Residue replacements in an antibody Fv directed at an ArsR/SmtB family transcription factor from Actinomycetes

Target (residues unprefixed): MARLLGPGRARVLAEVRTPATSSQLAVALDLSLGTVSAHLATLRQAGVVTRQRTGRSVYYERTPLGDELVGLITGAVGSPVRR

Starting Fv (heavy chain H:, light chain L:, each numbered sequentially): VH: QVQLKESGPGLVAPSQSLSITCTVSGFSLADETFNWVRQPPGKGLEWLGMIIFGLAISYNSALKSRLSISKDNSKSQVFLKMNSLHTDDTARYYCARTEFGALRYWGQGTTLTVSS VL: DIQMTQSPASLSASVGETVTITCRASGNIGIYLAWYQQKQGKSPQLLVYYEDDLADGVPSRFSGSGSGTQYSLKINSLQPEDFGSYYCQHHYRLTSTFGGGTKLEIK

Predicted complex (target, then binder):
Amino acid sequence: MARLLGPGRARVLAEVRTPATSSQLAVALDLSLGTVSAHLATLRQAGVVTRQRTGRSVYYERTPLGDELVGLITGAVGSPVRR
Amino acid sequence: QVQLKESGPGLVAPSQSLSITCTVSGFSLADETFNWVRQPPGKGLEWLGMIIFGLAISYNSALKSRLSISKDNSKSQVFLKMNSLHTDDTARYYCARTEFGALRYWGQGTTLTVSS
Amino acid sequence: DIQMTQSPASLSASVGETVTITCRASGNIGIYLAWYQQKQGKSPQLLVYYEDDLADGVPSRFSGSGSGTQYSLKINSLQPEDFGSYYCQHHYRLTSTFGGGTKLEIK
Repeated sequence: MARLLGPGRARVLAEVRTPATSSQLAVALDLSLGTVSAHLATLRQAGVVTRQRTGRSVYYERTPLGDELVGLITGAVGSPVRR
Repeated sequence: QVQLKESGPGLVAPSQSLSITCTVSGFSLADETFNWVRQPPGKGLEWLGMIIFGLAISYNSALKSRLSISKDNSKSQVFLKMNSLHTDDTARYYCARTEFGALRYWGQGTTLTVSS
Repeated sequence: DIQMTQSPASLSASVGETVTITCRASGNIGIYLAWYQQKQGKSPQLLVYYEDDLADGVPSRFSGSGSGTQYSLKINSLQPEDFGSYYCQHHYRLTSTFGGGTKLEIK
């Protein structure tokens, strides 16, 4: 099931753990803005990502559903990821 | 044109198993999230479960031990199976496709009667 | 699981009136609440998602509001075609729950 989203989409879903703009995601993931925007559209349709306007920027973040989905996909082992 | 159509056995005896098929058209099944919902005669809606992107599956907590949801992308079909049927499982069963977390597209539903 | 308590269970109103249906969640569900209309003998239809966003094709006389655990669906200037049942639903996490429903009778 780790192949559900494809490599780029899975990377976008993982990266939006903290709120980010599409431009920030494109830089962070080394993907085109168009590719990131297409992935974000698919993730929003599924209800696992939402967007919010803050000031002049549009930020994307995981919904609570999206957070639980990522937990299931990664095995939900309960180990805190240390950064 | 998004379309969802449920099909099932109509009438089943208690203690037997149910299998309902949702056939979809007008979109690719692989990237979509589907829910199963039922409605007993004259009563409200009850969420049964969902399959998210065909990867993760979640069920109504009270029914989880009796439910199984799966799909076949090549046939454009989503499946609901329910074991150990009771007369209380008599209801109209719907499949629905999620959009922005909500149930945007619904099938017409199919009626299951559980009776001796 | 988060439970949804919907009220009233039934409601009678005249064409042209404004009505409000409420749902209370047993825990905070943020914006992750939807409203549905079901006419007799038909499948449910989405009215509102994300608490207050109207689904495509839904008349502007419908509006959703609320926050935290308290949510409302308001129907301004009730029309004959608004007769039917209404349900709220949260989709806050992997499990979901519908409210008990409200039957709206126009008279």

All structures and binding effects described here are model predictions, untested by experiment.

1. The first variant makes the replacement H:G101S in CDR-H3, where the glycine lightly brushes Gln45, Ala46 and Gly47 at the end of a target helix. Predicted affinity falls sharply. The model finds no reliable binding arrangement, perhaps because this position needs glycine's small size or backbone freedom. The starting design remains the baseline.

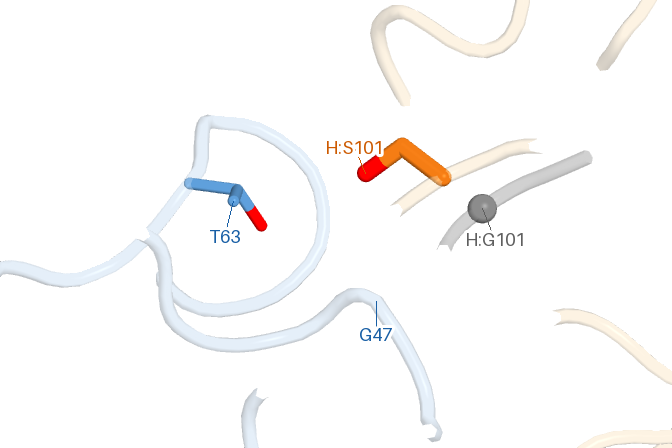
H:G101S near Gly47 and Thr63, with the old side chain gray, the new one orange and target residues blue. Throughout, dashed lines are the polar contacts of just the one model drawn; the text counts only contacts that most of the models share.

2. H:E32H, H:I52F and H:E99D are made together. H:Glu32 has no lasting contact, H:Ile52 in CDR-H2 rests on Leu69, and H:Glu99 lies against Gln45. The combination is predicted to improve binding and becomes the baseline. H:Phe52 reaches Leu4, Leu5 and Val48 as well as Leu69, while H:His32 and H:Asp99 graze Gln45. H:Thr33 also meets Ala46. Broader hydrophobic coverage may explain the gain, although no replacement is isolated.

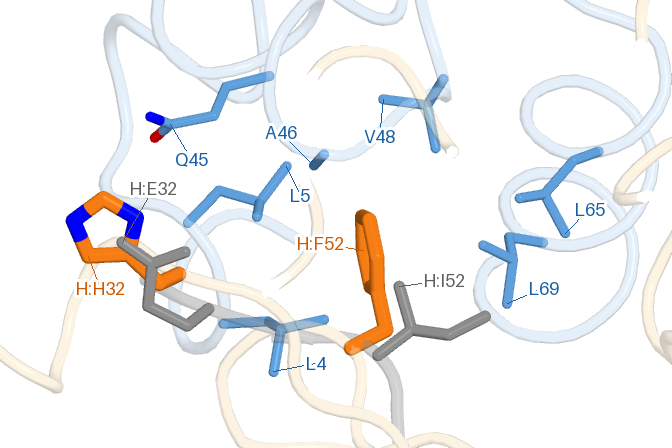
H:I52F and H:E32H with Leu4, Leu5, Gln45, Val48 and Leu69.

3. H:D31G replaces the CDR-H1 aspartate that forms a salt bridge with Arg9. Predicted affinity decreases, and the baseline stands. Glycine makes no steady contact, so the missing charge pair is the likely cause, despite a new hydrogen bond from H:Asp99 to Gln45.

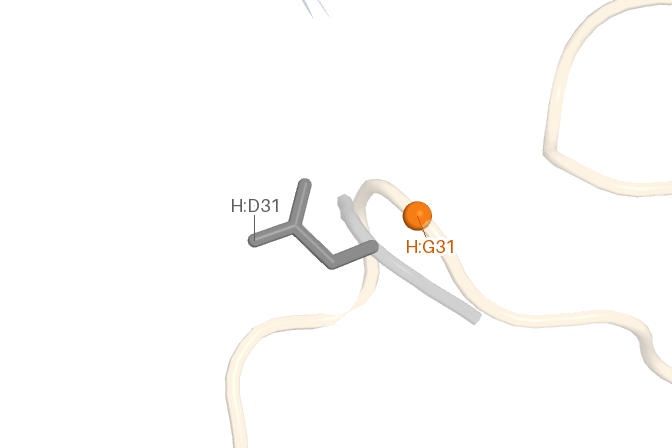
H:D31G, with the old binder laid onto the new pose and no target residue near enough to draw.

4. This variant combines H:R97T, H:D99P and L:L94H. H:Arg97 has no stable partner and H:Asp99 skims Gln45, whereas L:Leu94 in CDR-L3 lies against Glu68, Leu69 and Leu72 and hydrogen-bonds to Glu68 through its backbone. By the model, it is far less likely to bind, and it is dropped. No dependable pose emerges. Proline could distort CDR-H3, or histidine could be too polar for the target's leucines.

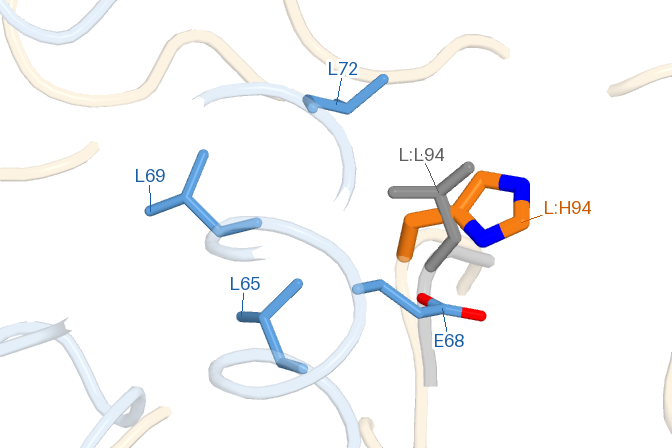
L:L94H beside Leu65, Glu68, Leu69 and Leu72.

5. Next come H:F52Y, H:D99E and L:Y50D. H:Phe52 covers Leu4, Leu5, Val48 and Leu69, H:Asp99 just reaches Gln45, and L:Tyr50 in CDR-L2 brushes Arg44, Val49 and Thr50. Predicted affinity is much lower, so none is kept. H:Tyr52 trades the earlier partners for Leu65, H:Glu99 still only grazes Gln45, and L:Asp50 makes no steady contact. A hydroxyl may suit the hydrophobic patch poorly, but the other replacements could contribute.

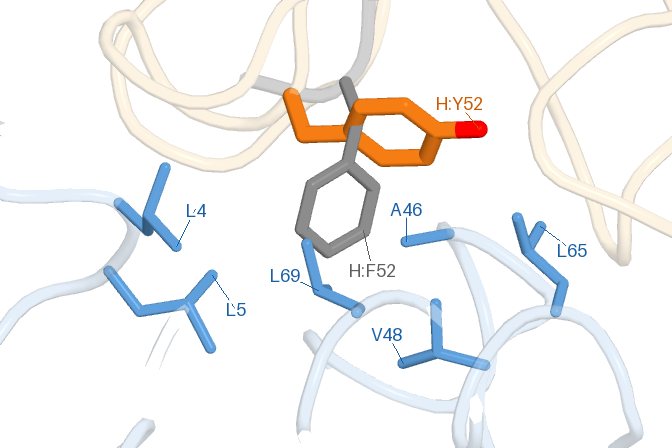
H:F52Y among Leu4, Leu5, Val48, Leu65 and Leu69.

6. H:T33N, at a threonine resting on Ala46, accompanies H:D99P and L:L94H, whose original residues touch Gln45 and the Glu68–Leu72 stretch, respectively. The set is predicted to impair binding severely and is discarded. Again the complex cannot be modelled with confidence. The two replacements shared with variant 4 are suspects, though neither is tested alone.

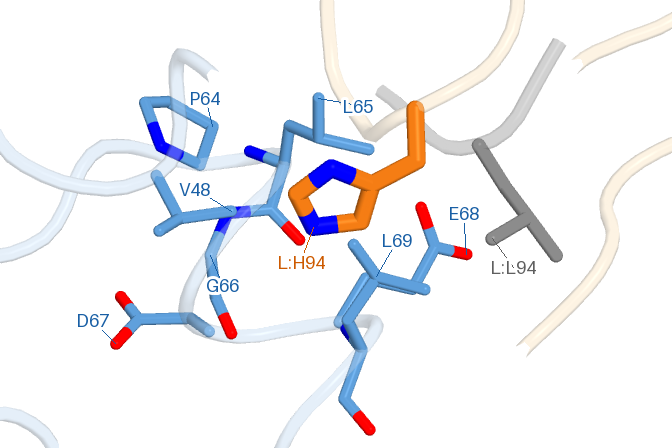
L:L94H laid onto the earlier design's pose, near Leu65, Glu68 and Leu69.

7. L:S96Q lengthens a CDR-L3 residue that has no persistent target contact. Predicted affinity rises, making this the new baseline. The glutamine only grazes Leu65, but L:Leu94 regains contact with that residue and H:Phe53 settles against Arg9 and Leu43. Meanwhile, H:Phe52 leaves Leu4 and Leu5, and H:Phe53 leaves Leu4. The benefit may therefore come indirectly, from a shift in how the Fv sits.

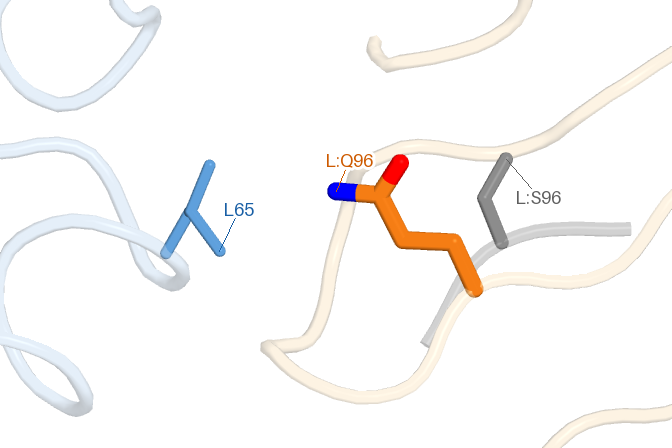
L:S96Q next to Leu65.

8. H:T98A shortens a CDR-H3 threonine that contacts Ala46 and hydrogen-bonds to Gln45 through its backbone. The variant is less likely to bind, by the model, and is set aside. Alanine retains only a faint touch on Gln45, suggesting that it is too small to fill the space beside Ala46.

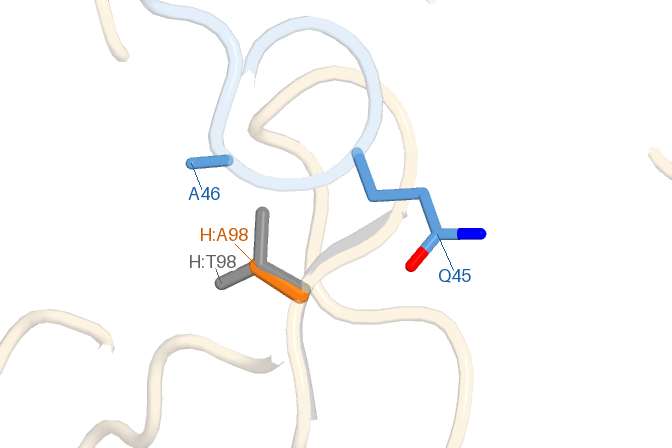
H:T98A beside Gln45 and Ala46.

9. H:T98I is combined with L:L94E and L:Q96E. H:Thr98 engages Gln45 and Ala46, L:Leu94 lies across Leu65, Glu68 and Leu72, and L:Gln96 skims Leu65. Predicted affinity decreases greatly, leaving the baseline unchanged. The model gives no trustworthy pose. Added negative charge near Glu68 and its neighboring leucines is a plausible cause, as is crowding by isoleucine.

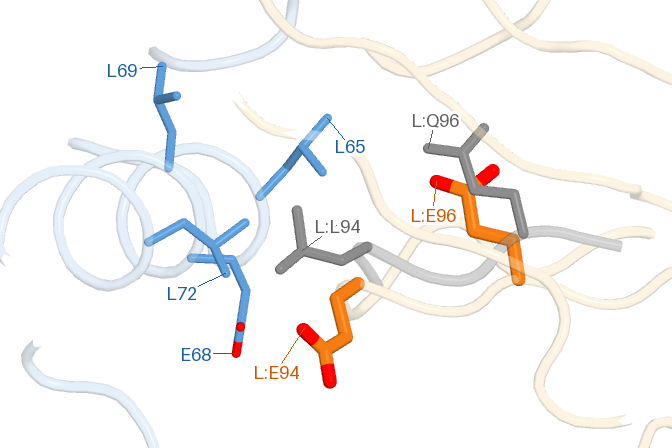
L:L94E and L:Q96E facing Leu65, Glu68, Leu69 and Leu72.

10. This variant carries H:F52Y, H:D99S and L:Y92R. H:Phe52 now contacts Val48 and Leu69, H:Asp99 brushes Gln45, and L:Tyr92 rests on Pro64 with a backbone-to-backbone hydrogen bond to Leu65. The replacements are predicted to impair binding and are not retained. H:Ser99 gains a hydrogen bond to Gln45, but H:Tyr52 loses Val48, and L:Arg92 keeps Pro64 without the bond to Leu65. These losses probably outweigh the gain.

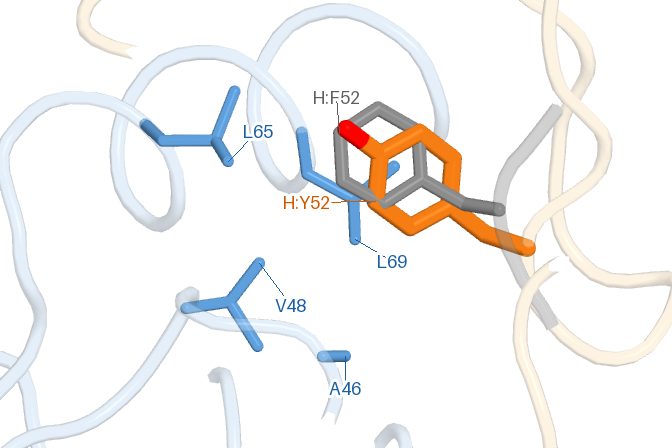
H:F52Y with Ala46, Val48, Leu65 and Leu69.

11. H:H32Y, H:F52I and H:F100D alter all the heavy-chain CDRs. H:His32 lies against Gln45, H:Phe52 against Val48 and Leu69, and H:Phe100 against Arg44, with its backbone bonded to that of Gln45. Predicted affinity is lower, and the baseline holds. H:Tyr32 keeps Gln45, and H:Asp100 adds a salt bridge to Arg44 while preserving the backbone bond. However, H:Ile52 misses Val48 and H:Thr33 loses Ala46, so reduced packing may offset the new charge pair.

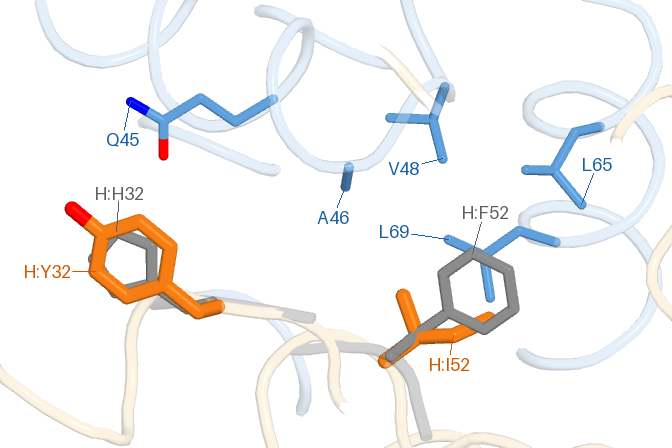
H:F52I and H:H32Y with Gln45, Ala46, Val48 and Leu69.

12. H:R97G, H:F100W and L:L94W replace, in turn, an arginine grazing Gln45, the phenylalanine at Arg44 and Gln45, and the leucine spanning Leu65, Glu68 and Leu72. Predicted affinity falls steeply, and the variant is abandoned. No convincing complex forms in the model. The tryptophans may be too bulky, or glycine may loosen CDR-H3.

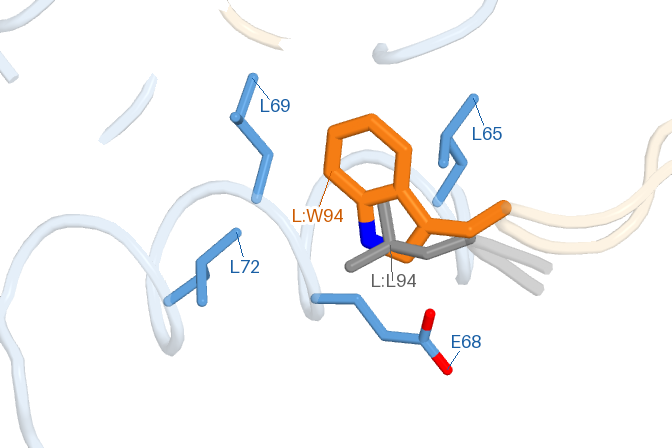
L:L94W near Leu65, Glu68, Leu69 and Leu72.

13. L:Y32G removes a CDR-L1 ring that leans on Thr63 and Pro64. This is predicted to impair binding, so the tyrosine stays. Glycine holds neither residue, and H:Thr33 loses Ala46. The ring probably supplies useful packing against the proline at the start of this target helix.

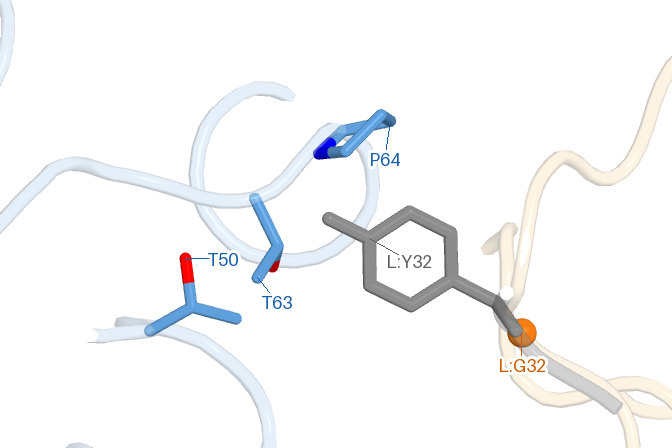
L:Y32G near Thr50, Thr63 and Pro64.

14. H:F100N puts a small amide in place of the ring lying against Arg44, at a position whose backbone bonds to Gln45. Predicted affinity is essentially unchanged, and the baseline is retained. Asparagine gives up Arg44 but keeps the backbone bond, while L:Leu94 picks up Leu69. The main chain seems to matter more here than the ring.

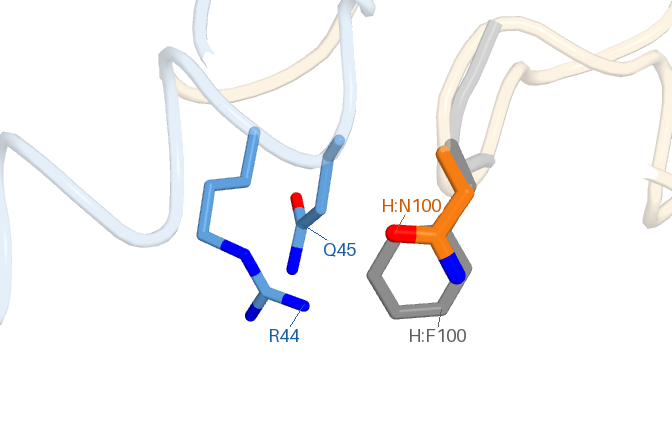
H:F100N beside Arg44 and Gln45.

15. H:F53E introduces a charge at the CDR-H2 phenylalanine contacting Arg9, Thr42, Leu43 and Ala46. The model rates this variant much less likely to bind, and it is rejected. Its placement on the target is uncertain. Although Arg9 is nearby, a carboxylate probably cannot substitute for a ring on this largely nonpolar surface.

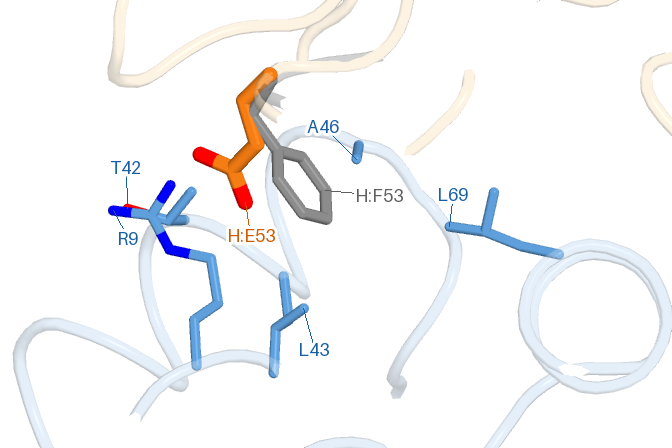
H:F53E laid onto the earlier design's pose, near Arg9, Thr42, Leu43 and Ala46.

16. H:T33Y enlarges the CDR-H1 residue that sits against Ala46. Predicted affinity is far lower, so threonine is kept. Tyrosine maintains that contact and adds a hydrogen bond to the Ala46 backbone, but H:Phe52 loses Val48, H:Thr98 loses Ala46, and H:Gly101 loses its backbone bond to Gln45. The large ring appears to displace its neighbors.

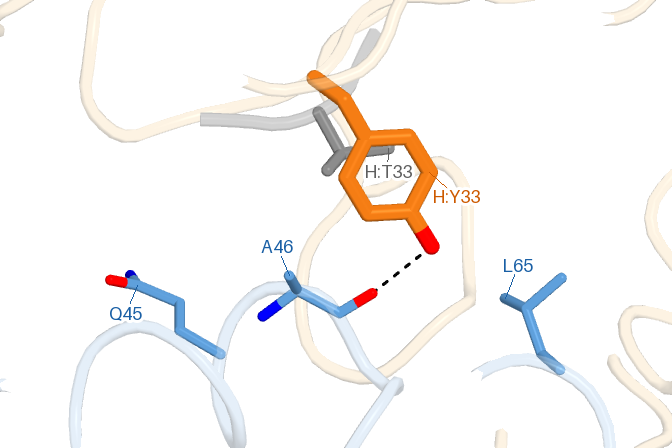
H:T33Y with Gln45, Ala46 and Leu65.

17. H:T98V exchanges a hydroxyl for a methyl group in the residue engaging Gln45 and Ala46. Predicted affinity stays about level, and the baseline does not change. Valine keeps Ala46 but lacks the bond to Gln45, while H:Leu55 gains a backbone bond to Leu4. Together with the alanine result, this suggests that a compact branched shape matters more than the hydroxyl.

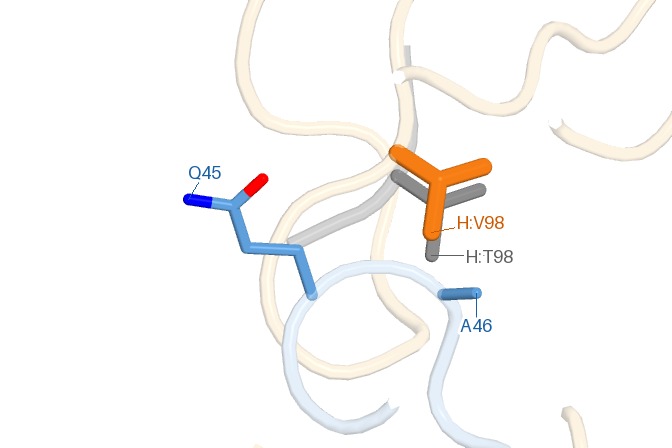
H:T98V beside Gln45 and Ala46.

The best design overall is variant 7, carrying H:E32H, H:I52F, H:E99D and L:S96Q. Its predicted affinity is much higher than that of the starting Fv, and its modelled interface is moderately confident.

Final design: VH: QVQLKESGPGLVAPSQSLSITCTVSGFSLADHTFNWVRQPPGKGLEWLGMIFFGLAISYNSALKSRLSISKDNSKSQVFLKMNSLHTDDTARYYCARTDFGALRYWGQGTTLTVSS VL: DIQMTQSPASLSASVGETVTITCRASGNIGIYLAWYQQKQGKSPQLLVYYEDDLADGVPSRFSGSGSGTQYSLKINSLQPEDFGSYYCQHHYRLTQTFGGGTKLEIK

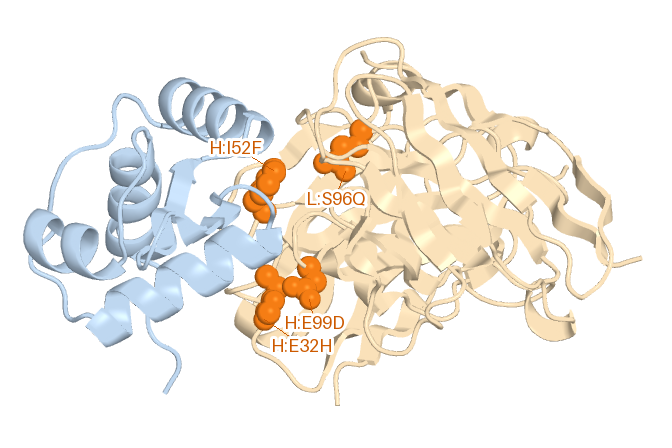
The whole final complex, with the target pale blue, the binder pale orange and side chains that differ from the start as orange spheres.

The predictions favor a binder that grips the helix end at Gln45 and Ala46 while covering the hydrophobic surface beside it. Compact residues suit the helix end: threonine at H:33, threonine or valine at H:98, and glycine at H:101, with backbone hydrogen bonds from H:100 and H:101 to Gln45. Around this, the model prefers phenylalanine at H:53 against Thr42, Leu43 and Ala46, aspartate at H:31 opposite Arg9, tyrosine at L:32 on Pro64, and glutamine at L:96 near Leu65. Phenylalanine at H:52 for Val48 and Leu69, tyrosine at L:92 for Pro64 and Leu65, and leucine at L:94 for Leu65, Glu68 and Leu72 also appear favored, though only combined replacements test them.

The predictions argue against charge on the hydrophobic patches, added bulk at H:33 or H:101, and trimming H:31, H:98 or L:32. A new hydrogen bond or salt bridge is not expected to help when it comes at the cost of the surrounding packing.